Scientist: The target is limonene-1,2-epoxide hydrolase from Polymorphobacter fuscus: MESPVTPLAIVTDFCAAWDRLDWDAIHAHLAENLLYHNVPMAPVAGLAAFKAFYAAFPVTEAAFEIHHIAANGPVVMTERTDRFRLGETTIVIRVMGVFEIGNGKIAVWRDYFDLAEFSRQMPTELA

The starting binder is this nanobody, numbered sequentially rather than by an antibody scheme: QVQLVESGGGLVQPGRSLRLSCAASGYDISDDNTAWYRQAPGKQRELVASIILGDFIYYADSVKGRFTISRDNGKNTVYLQMNSLKPEDTAVYYCNVSSGNYWGQGTQVTVSS

Modelled complex:
């Protein structure tokens, strides 16, 4: 008998999908009513808004390096270093993330990070 | 109720400039992703420029050095300064605010001799 996929496995697989920048897999892990929250900013409500967020942030490479991961029932917490390629710039963000799993999908994704640390890496004009 | 209203489009000759405005109401656009997209007839909508997480600016390769995105938080407005316009810039230009996936109705830019 095949065991259910655990919340920890779901988040681990989700981060691996980011490492491949596999948008189909990324979106398949996300609930239609996803709440995506970069905590210094306003929450992003729904999968359509999540897609709009990343359309406006058109990274060409990504890597979510998990340093630590822990699960408490349907809640998964990660300490990560996320790397993105945007144009000629590589952006490195140290992130504490919280994921809430419902019906085998990520229903809530909150990322805690230092917005100023992120801001200092982005030139006014990319190129 | 959230509204985004684009303005500033028009018909211009190649090499000229236009400045587009996107005025937001019912939503504070500070520290959000704001973007300009464009769609030419028969083509997919494409990203032109964005301000990411309130501070970061991205430009599509086709507009780098010619277009400038900016924001005035006091007026709750996003701008696109378009210099050295080319016929291939002809499109309907849309603004977008990511958090609620809010879109304007668009403003036409036509670049023709």
């Amino acid at each position: 008998m095949e065991s259910p996929v655990t919340p920890l496995a779901i988040v681990t697989d989700f981060c691996a999908a980011w490492d491949r920048l596999d948008w189909d897999a990324i979106h398949a892990h996300l609930a239609e009513n996803l709440l995506y929250h970069n905590v210094p900013m306003a929450p992003v409500a729904g999968l359509a808004a999540f897609k709009a967020f990343y359309a406006a942030f058109p990274v060409t490479e990504a890597a979510f390096e998990i340093h630590h991961i822990a699960a408490n029932g349907p809640v998964v917490m990660t300490e990560r270093t996320d790397r993105f390629r945007l144009g000629e710039t590589t952006i490195v963000i140290r992130v504490m993330g919280v994921f809430e799993i419902g019906n085998g999908k990520i229903a809530v994704w909150r990322d805690y990070f230092d917005l100023a640390e992120f801001s200092r890496q982005m030139p006014t004009e990319l190129a | 109720q959230v509204q985004l209203v684009e303005s500033g489009g028009g018909l211009v000759q190649p090499g000229r400039s236009l400045r587009l405005s996107c005025a937001a109401s019912g939503y504070d656009i500070s520290d959000d992703n704001t973007a300009w997209y464009r769609q030419a007839p028969g083509k997919q909508r494409e990203l032109v420029a964005s301000i990411i997480l309130g501070d970061f600016i991205y430009y599509a390769d086709s507009v780098k050095g010619r277009f400038t995105i900016s924001r005035d938080n006091g007026k709750n407005t996003v701008y696109l300064q378009m210099n050295s316009l080319k016929p291939e810039d002809t499109a309907v230009y849309y603004c977008n605010v990511s958090s609620g996936n809010y879109w304007g109705q668009g403003t036409q830019v036509t670049v023709s001799s």

Colleague: All structures and binding outcomes here are computed predictions, with nothing measured in a laboratory.

Scientist: Is mutating the binder's asparagine 96 to phenylalanine expected to increase affinity?

Colleague: No, a large decrease is expected. Asn96, at the base of CDR3, only grazes the target's Ala52, and with phenylalanine the binder has no reliable placement. There may be too little room for the ring.

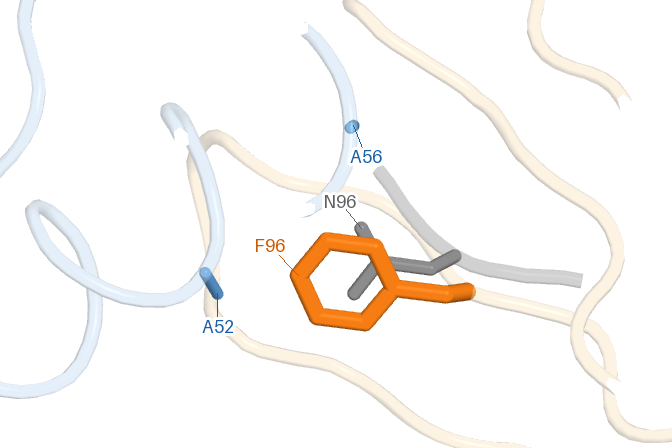
Binder asparagine 96 to phenylalanine near target Ala52 and Ala56, with the old side chain gray, the new one orange and target residues blue. The close-ups each come from a single predicted structure, whose polar contacts are dashed; the discussion ignores those that don't recur across predictions.

Scientist: Do aspartate 31 to leucine and isoleucine 57 to threonine cost us anything in binding?

Colleague: No, predicted binding improves, and this candidate becomes the parent for further mutations. In CDR1, Asp31 only brushes target Met41, whereas Leu31 makes a backbone-to-backbone hydrogen bond with target Ala42. In CDR2, Thr57 trades a faint contact with target Leu126 for a hydrogen bond to Glu125. Binder Leu53 loses its packing against target Met41. Either mutation could account for the gain.

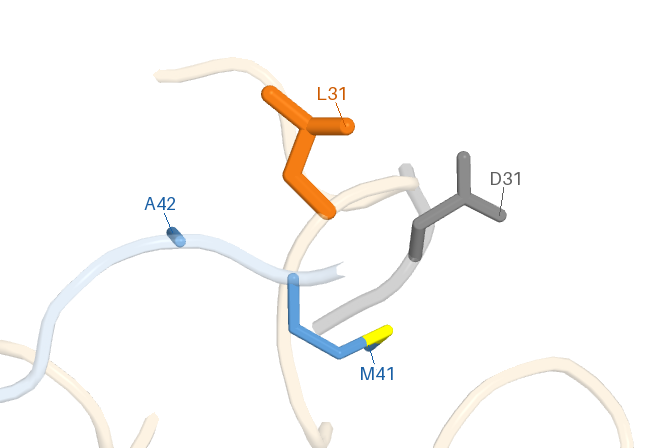
Binder aspartate 31 to leucine, with target Met41 and Ala42.

Scientist: Tell me what aspartate 32 to isoleucine, serine 98 to glutamate and asparagine 101 to tyrosine do to the binder's affinity.

Colleague: They lower predicted affinity sharply. In the parent, Asp32 skims target Met41, Ser98 rests against target Phe53, and Asn101 meets target Ala49 and Ala52. No convincing complex emerges afterward. Larger CDR3 side chains may crowd that target helix, but the effects cannot be separated.

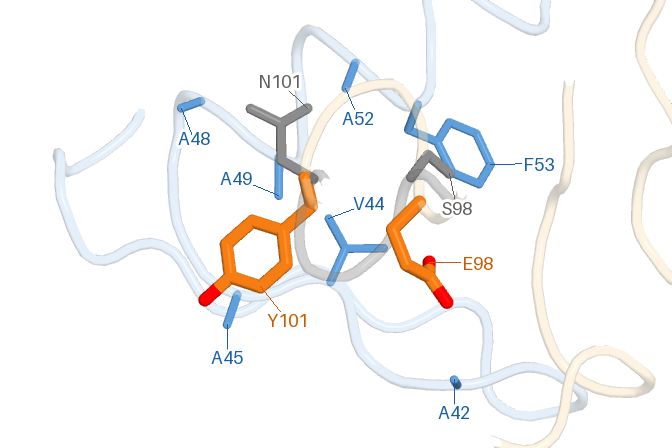
Binder serine 98 to glutamate and asparagine 101 to tyrosine, laid onto the parent's pose near target Ala49, Ala52 and Phe53.

Scientist: Changing the binder's tyrosine 58 to arginine would impair recognition. True?

Colleague: True, predicted recognition is badly impaired. Tyr58 in CDR2 lies against the target's Pro58 and Leu86, and arginine leaves the binding geometry uncertain. A flexible, charged side chain probably cannot replace a flat ring on that nonpolar patch.

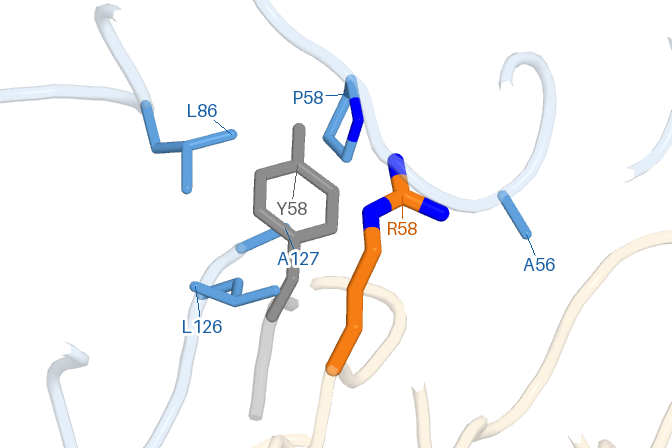
Binder tyrosine 58 to arginine, with target Pro58 and Leu86.

Scientist: Is leucine 53 to tryptophan an upgrade over the parent?

Colleague: No, it's predicted to be a sideways move. Leu53 in CDR2 contacts target Asn38, Phe53, Phe57 and Phe118. Tryptophan keeps these and adds target Phe113, so the bulk seems to fit without helping. Leucine stays.

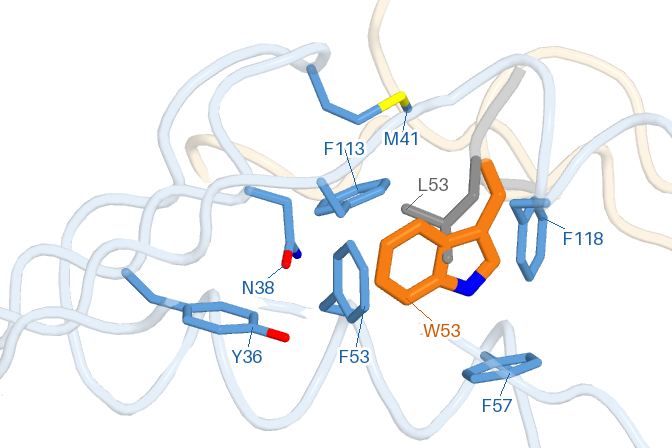
Binder leucine 53 to tryptophan, with target Asn38, Phe53, Phe57, Phe113 and Phe118.

Scientist: Is binding diminished in the candidate with leucine 31 to glycine and isoleucine 52 to threonine?

Colleague: Yes, greatly diminished in the prediction. The parent's Leu31 bonds to the backbone of target Ala42, and its Ile52, in CDR2, sits against target Phe57. The candidate has no dependable pose. Glycine may loosen CDR1, or threonine may be too small and polar for that aromatic surface.

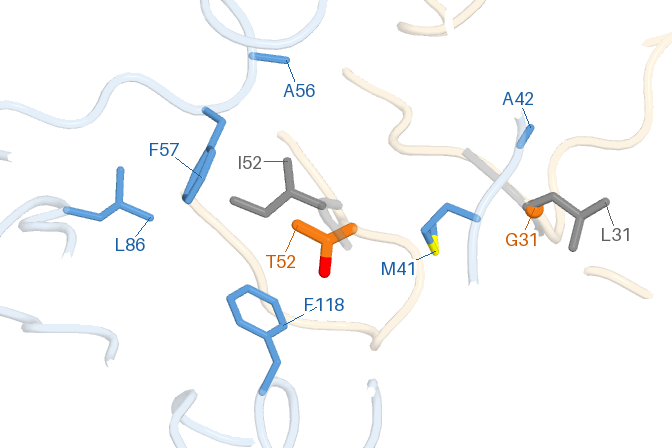
Binder isoleucine 52 to threonine and leucine 31 to glycine, laid onto the parent's pose near target Ala42 and Phe57.

Scientist: Is asparagine 33 to leucine expected to increase the binder's affinity?

Colleague: Yes, an increase is expected, making this the new parent. Asn33 in CDR1 contacts target Phe53, while leucine also reaches Ala56 and Phe57. Binder Ile52 and Leu53 both gain packing against target Met41, and Leu53 adds target Leu115. Replacing a polar amide with hydrocarbon probably suits these hydrophobic surroundings.

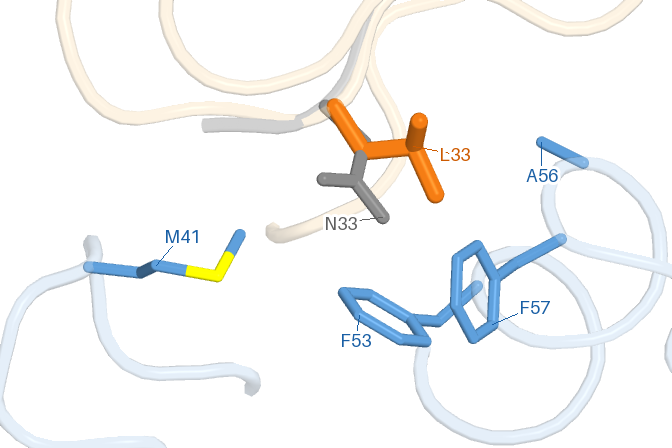
Binder asparagine 33 to leucine, with target Phe53, Ala56 and Phe57.

Scientist: Do serine 99 to asparagine and asparagine 101 to aspartate, both in CDR3, cost us any binding?

Colleague: Yes, a large loss is predicted. Binder residue 99 moves from target Ala42 and Val44 to Val44 and Phe53, while Asp101 gives up target Ala49 and Ala52. Binder Ser50, Asp55 and Phe56 also lose packing. A charge beside those alanines may be unfavorable, though this pair doesn't isolate it.

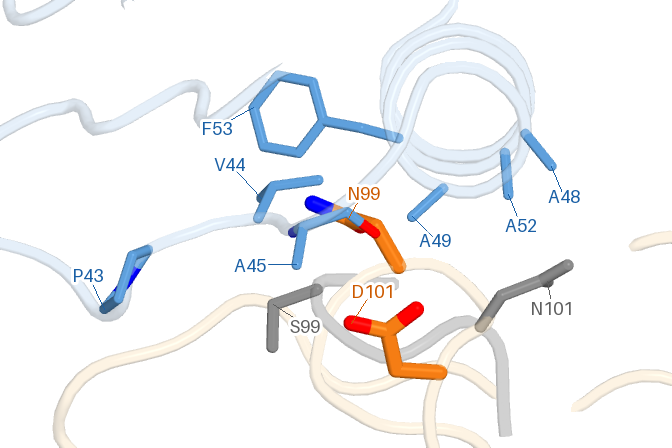
Binder serine 99 to asparagine and asparagine 101 to aspartate, with target Val44, Ala49, Ala52 and Phe53.

Scientist: Tell me what threonine 34 to valine, serine 99 to asparagine and glycine 100 to isoleucine do to the binder's affinity.

Colleague: They raise predicted affinity, and all three carry forward. Where Ser99 rests against target Ala42 and Val44, Asn99 hydrogen-bonds to the Ala42 backbone and contacts Val44 and Phe53. Binder residue 34 still makes no lasting contact, and Ile100 just reaches target Ala49. Binder Leu31 gains packing against target Ala42, while Ser98 loses it against target Phe53. No mutation earns sole credit, but Asn99 is evidently acceptable here, which points to Asp101 in the previous loss.

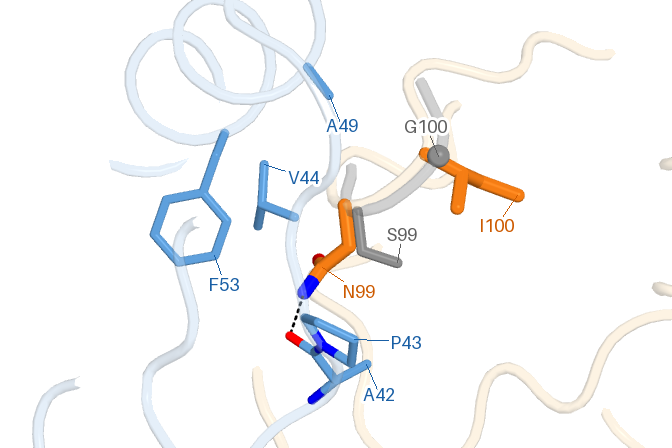
Binder serine 99 to asparagine and glycine 100 to isoleucine, with target Ala42, Val44, Ala49 and Phe53.

Scientist: In CDR2, phenylalanine 56 to methionine with tyrosine 59 to arginine would impair recognition. True?

Colleague: Not true; predicted recognition stays steady, and the parent remains. Met56 keeps target Phe118 and Met122, exchanging Ile91 for Ser119. Arg59 forms a salt bridge with target Glu125, which tyrosine hardly reaches. The cost of shedding water from those charges may offset their attraction.

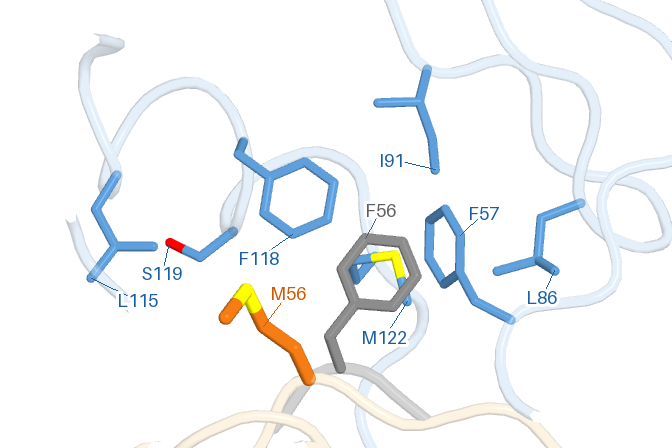
Binder phenylalanine 56 to methionine, with target Ile91, Phe118, Ser119 and Met122.

Scientist: Is phenylalanine 56 to leucine with asparagine 99 to phenylalanine an upgrade over the parent?

Colleague: No, it's a predicted downgrade. Leu56 adds contacts with target Phe57 and Leu86. Phe99 spreads across target Met41, Ala42, Val44 and Phe53, but loses the hydrogen bond to the Ala42 backbone. That bond may be worth more than the extra packing, although Leu56 could share the blame.

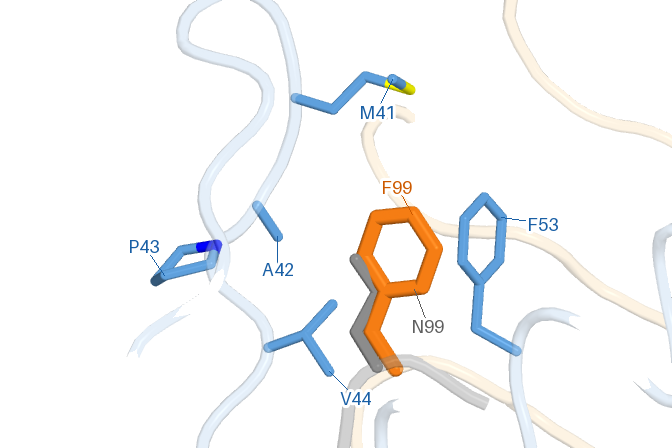
Binder asparagine 99 to phenylalanine, with target Met41, Ala42, Val44 and Phe53.

Scientist: Is binding diminished in the candidate with leucine 31 to glycine and leucine 33 to alanine?

Colleague: No, modelled binding is essentially undiminished, and the parent stays. Gly31 retains only a faint touch on target Ala42, and Ala33 keeps target Phe53 but loses Ala56. Some packing disappears elsewhere, yet binder Ser50, Ile52 and Tyr58 all pick up target Phe57, perhaps compensating. Tolerance of Gly31 makes Thr52 the likelier cause of their earlier joint loss.

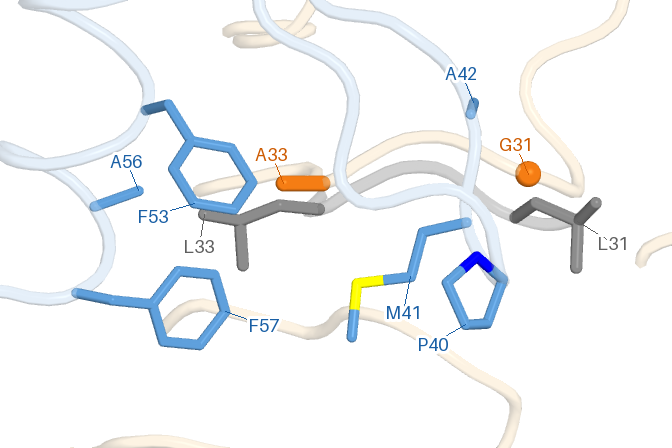
Binder leucine 33 to alanine and leucine 31 to glycine, with target Ala42, Phe53, Ala56 and Phe57.

Scientist: Are tyrosine 27 to arginine and leucine 31 to aspartate, both in CDR1, expected to increase affinity?

Colleague: No; little change is expected, so neither is kept. Tyr27 grazes target Ala42, and arginine merely adds a brush with Pro43. Asp31 preserves leucine's packing against target Met41 and Ala42 and its backbone hydrogen bond, so that bond apparently doesn't require leucine.

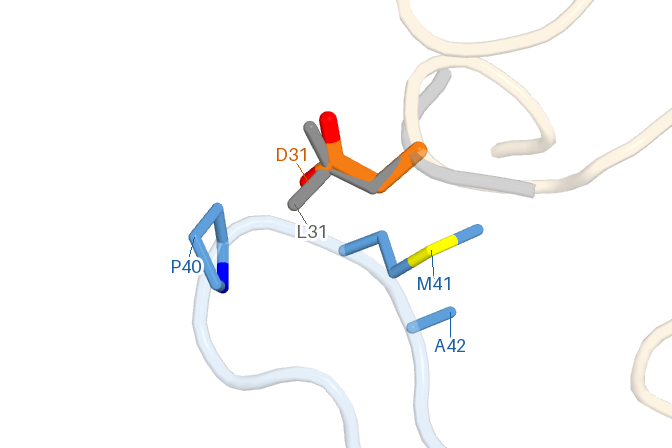
Binder leucine 31 to aspartate, with target Pro40, Met41 and Ala42.

Scientist: Do serine 50 to leucine, aspartate 55 to threonine and asparagine 99 to tryptophan cost the binder anything?

Colleague: Yes, predicted binding falls steeply. In the parent, Ser50 of CDR2 and Asn99 hydrogen-bond to the target backbone at Ala56 and Ala42 respectively, while Asp55 contacts target Met122. The candidate cannot be placed reliably. Replacing small hydrogen-bonding groups with bulky ones plausibly spoils a close fit.

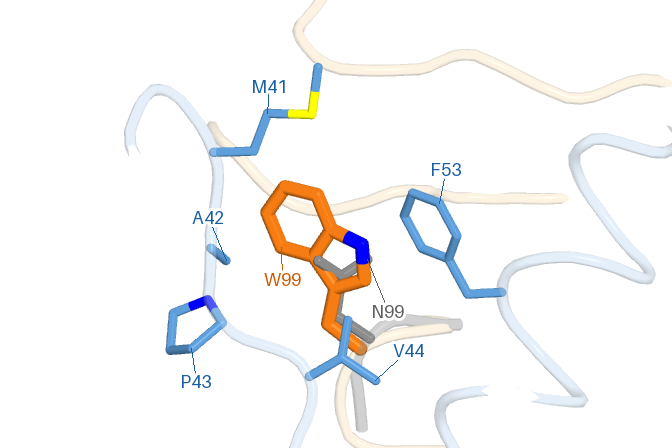
Binder asparagine 99 to tryptophan, laid onto the parent's pose near target Ala42, Val44 and Phe53.

Scientist: Tell me what leucine 33 to tyrosine and serine 50 to alanine do to the binder's affinity.

Colleague: They lower predicted affinity greatly, leaving no trustworthy pose. Tyrosine may be too large where Leu33 meets target Phe53 and Ala56, and alanine lacks the hydroxyl that lets Ser50 bond to the target's Ala56 backbone. Either could be responsible.

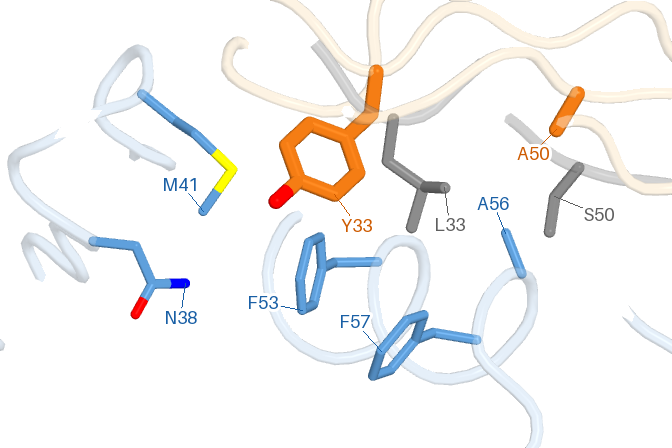
Binder leucine 33 to tyrosine and serine 50 to alanine, with target Phe53, Ala56 and Phe57.

Scientist: Phenylalanine 56 to leucine with asparagine 99 to tryptophan would impair the binder's recognition of the target. True?

Colleague: True, severe impairment is predicted. Leu56 keeps phenylalanine's partners and adds target Leu86. Trp99 lies against target Ala42 and Val44, without the hydrogen bond or the Phe53 contact. The binder shifts, and its Leu31 loses both its packing and its backbone bond. Since the same pairing with Phe99 suffers less, tryptophan's bulk probably deepens the loss.

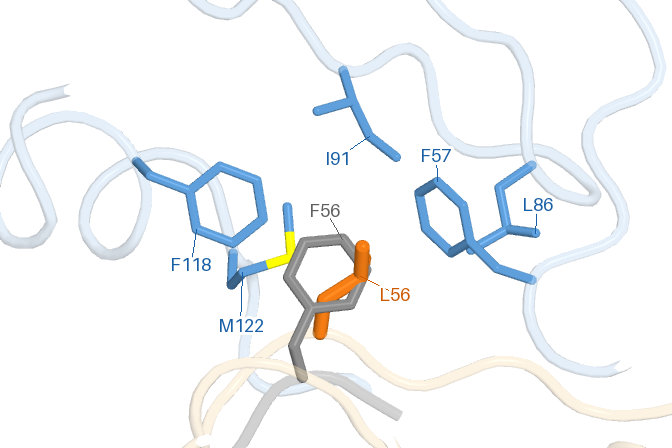
Binder phenylalanine 56 to leucine, with target Leu86, Ile91, Phe118 and Met122.

Scientist: Is phenylalanine 56 to tryptophan an upgrade over the parent?

Colleague: No, the prediction is a sideways move, so phenylalanine stays. Trp56 retains target Ile91, Phe118 and Met122, adds Leu86 and Gln121, and hydrogen-bonds to the Phe118 backbone. The contacts don't explain why this brings no gain.

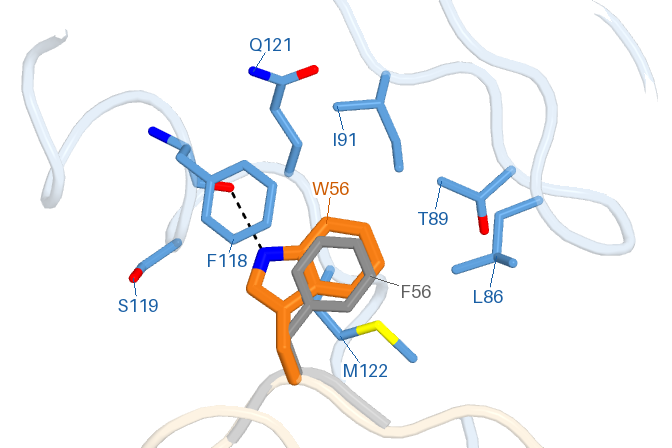
Binder phenylalanine 56 to tryptophan, with target Leu86, Ile91, Phe118, Gln121 and Met122.

Scientist: Is binding diminished in the candidate with leucine 53 to glycine, aspartate 55 to asparagine and serine 98 to alanine?

Colleague: No, computed binding is about level, and the parent is retained. Gly53 loses target Met41 and Leu115, and Asn55 swaps target Met122 for a slight touch on Thr124. Ala98 settles against target Ala52, which serine only skims. Either that compensates, or the lost contacts contribute little.

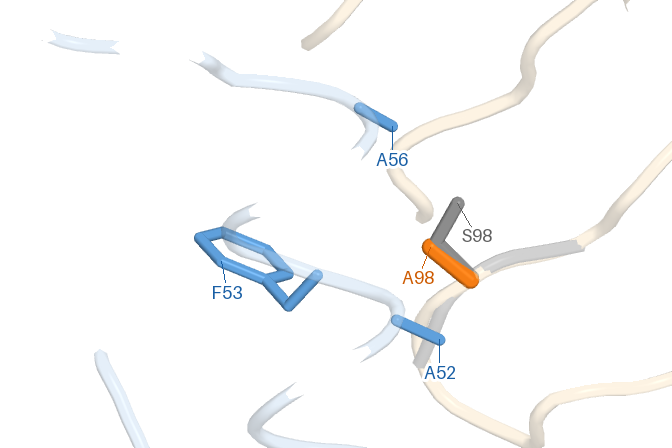
Binder serine 98 to alanine, with target Ala52, Phe53 and Ala56.

Scientist: Are leucine 31 to glutamine and isoleucine 52 to aspartate expected to increase the binder's affinity?

Colleague: No, a large decrease is expected, with no credible bound arrangement. The parent's Leu31 contacts target Met41 and Ala42, and its Ile52 nestles among target Met41, Phe53 and Phe118. Since position 31 tolerates other residues, burying aspartate's charge in that hydrophobic cluster is the likelier problem.

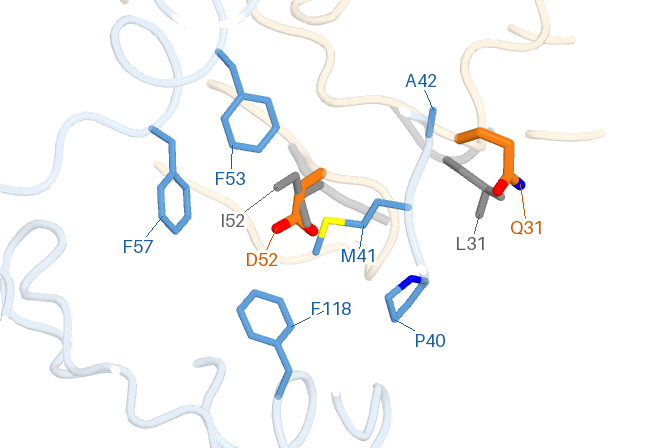
Binder isoleucine 52 to aspartate and leucine 31 to glutamine, laid onto the parent's pose near target Met41, Ala42, Phe53 and Phe118.

Scientist: Which candidate is best overall?

Colleague: The one combining aspartate 31 to leucine, asparagine 33 to leucine, threonine 34 to valine, isoleucine 57 to threonine, serine 99 to asparagine and glycine 100 to isoleucine. It is predicted to bind far better than the starting nanobody, with a confidently modelled interface. Its sequence is: QVQLVESGGGLVQPGRSLRLSCAASGYDISLDLVAWYRQAPGKQRELVASIILGDFTYYADSVKGRFTISRDNGKNTVYLQMNSLKPEDTAVYYCNVSNINYWGQGTQVTVSS

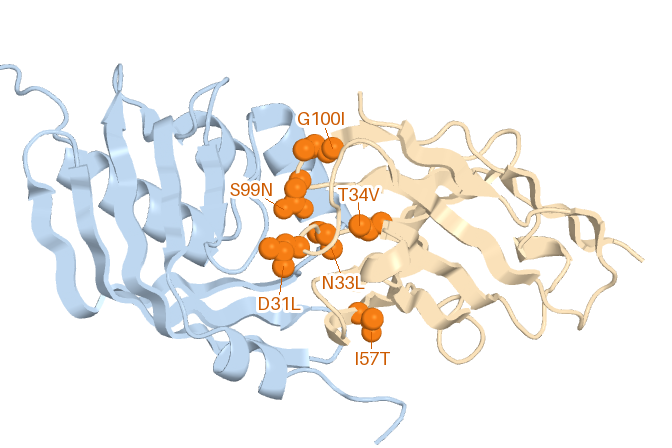
The whole final complex, with the target pale blue, the binder pale orange and side chains that differ from the start as orange spheres.

Scientist: What does this target want from a binder?

Colleague: The predictions favor nonpolar packing supported by hydrogen bonds to the target's backbone. Single mutations give the clearest evidence: leucine over asparagine at binder position 33, against target Phe53 and Ala56, and tyrosine over arginine at binder position 58, against target Pro58 and Leu86.

Combined mutations suggest keeping the binder's hydrophobic Ile52 and its neutral Asn101, along with small, polar Ser50 and Asn99 to bond with the target backbone at Ala56 and Ala42. Binder position 56 accepts several large hydrophobic side chains against target Phe118 and Met122, while binder positions 31 and 53 are more permissive.

The predictions argue against charges at binder positions 52, 58 and 101, and against aromatic bulk at 96, 99 and perhaps 33, although only the losses at 58 and 96 come from single mutations. Extra contacts alone do not reliably improve predicted binding.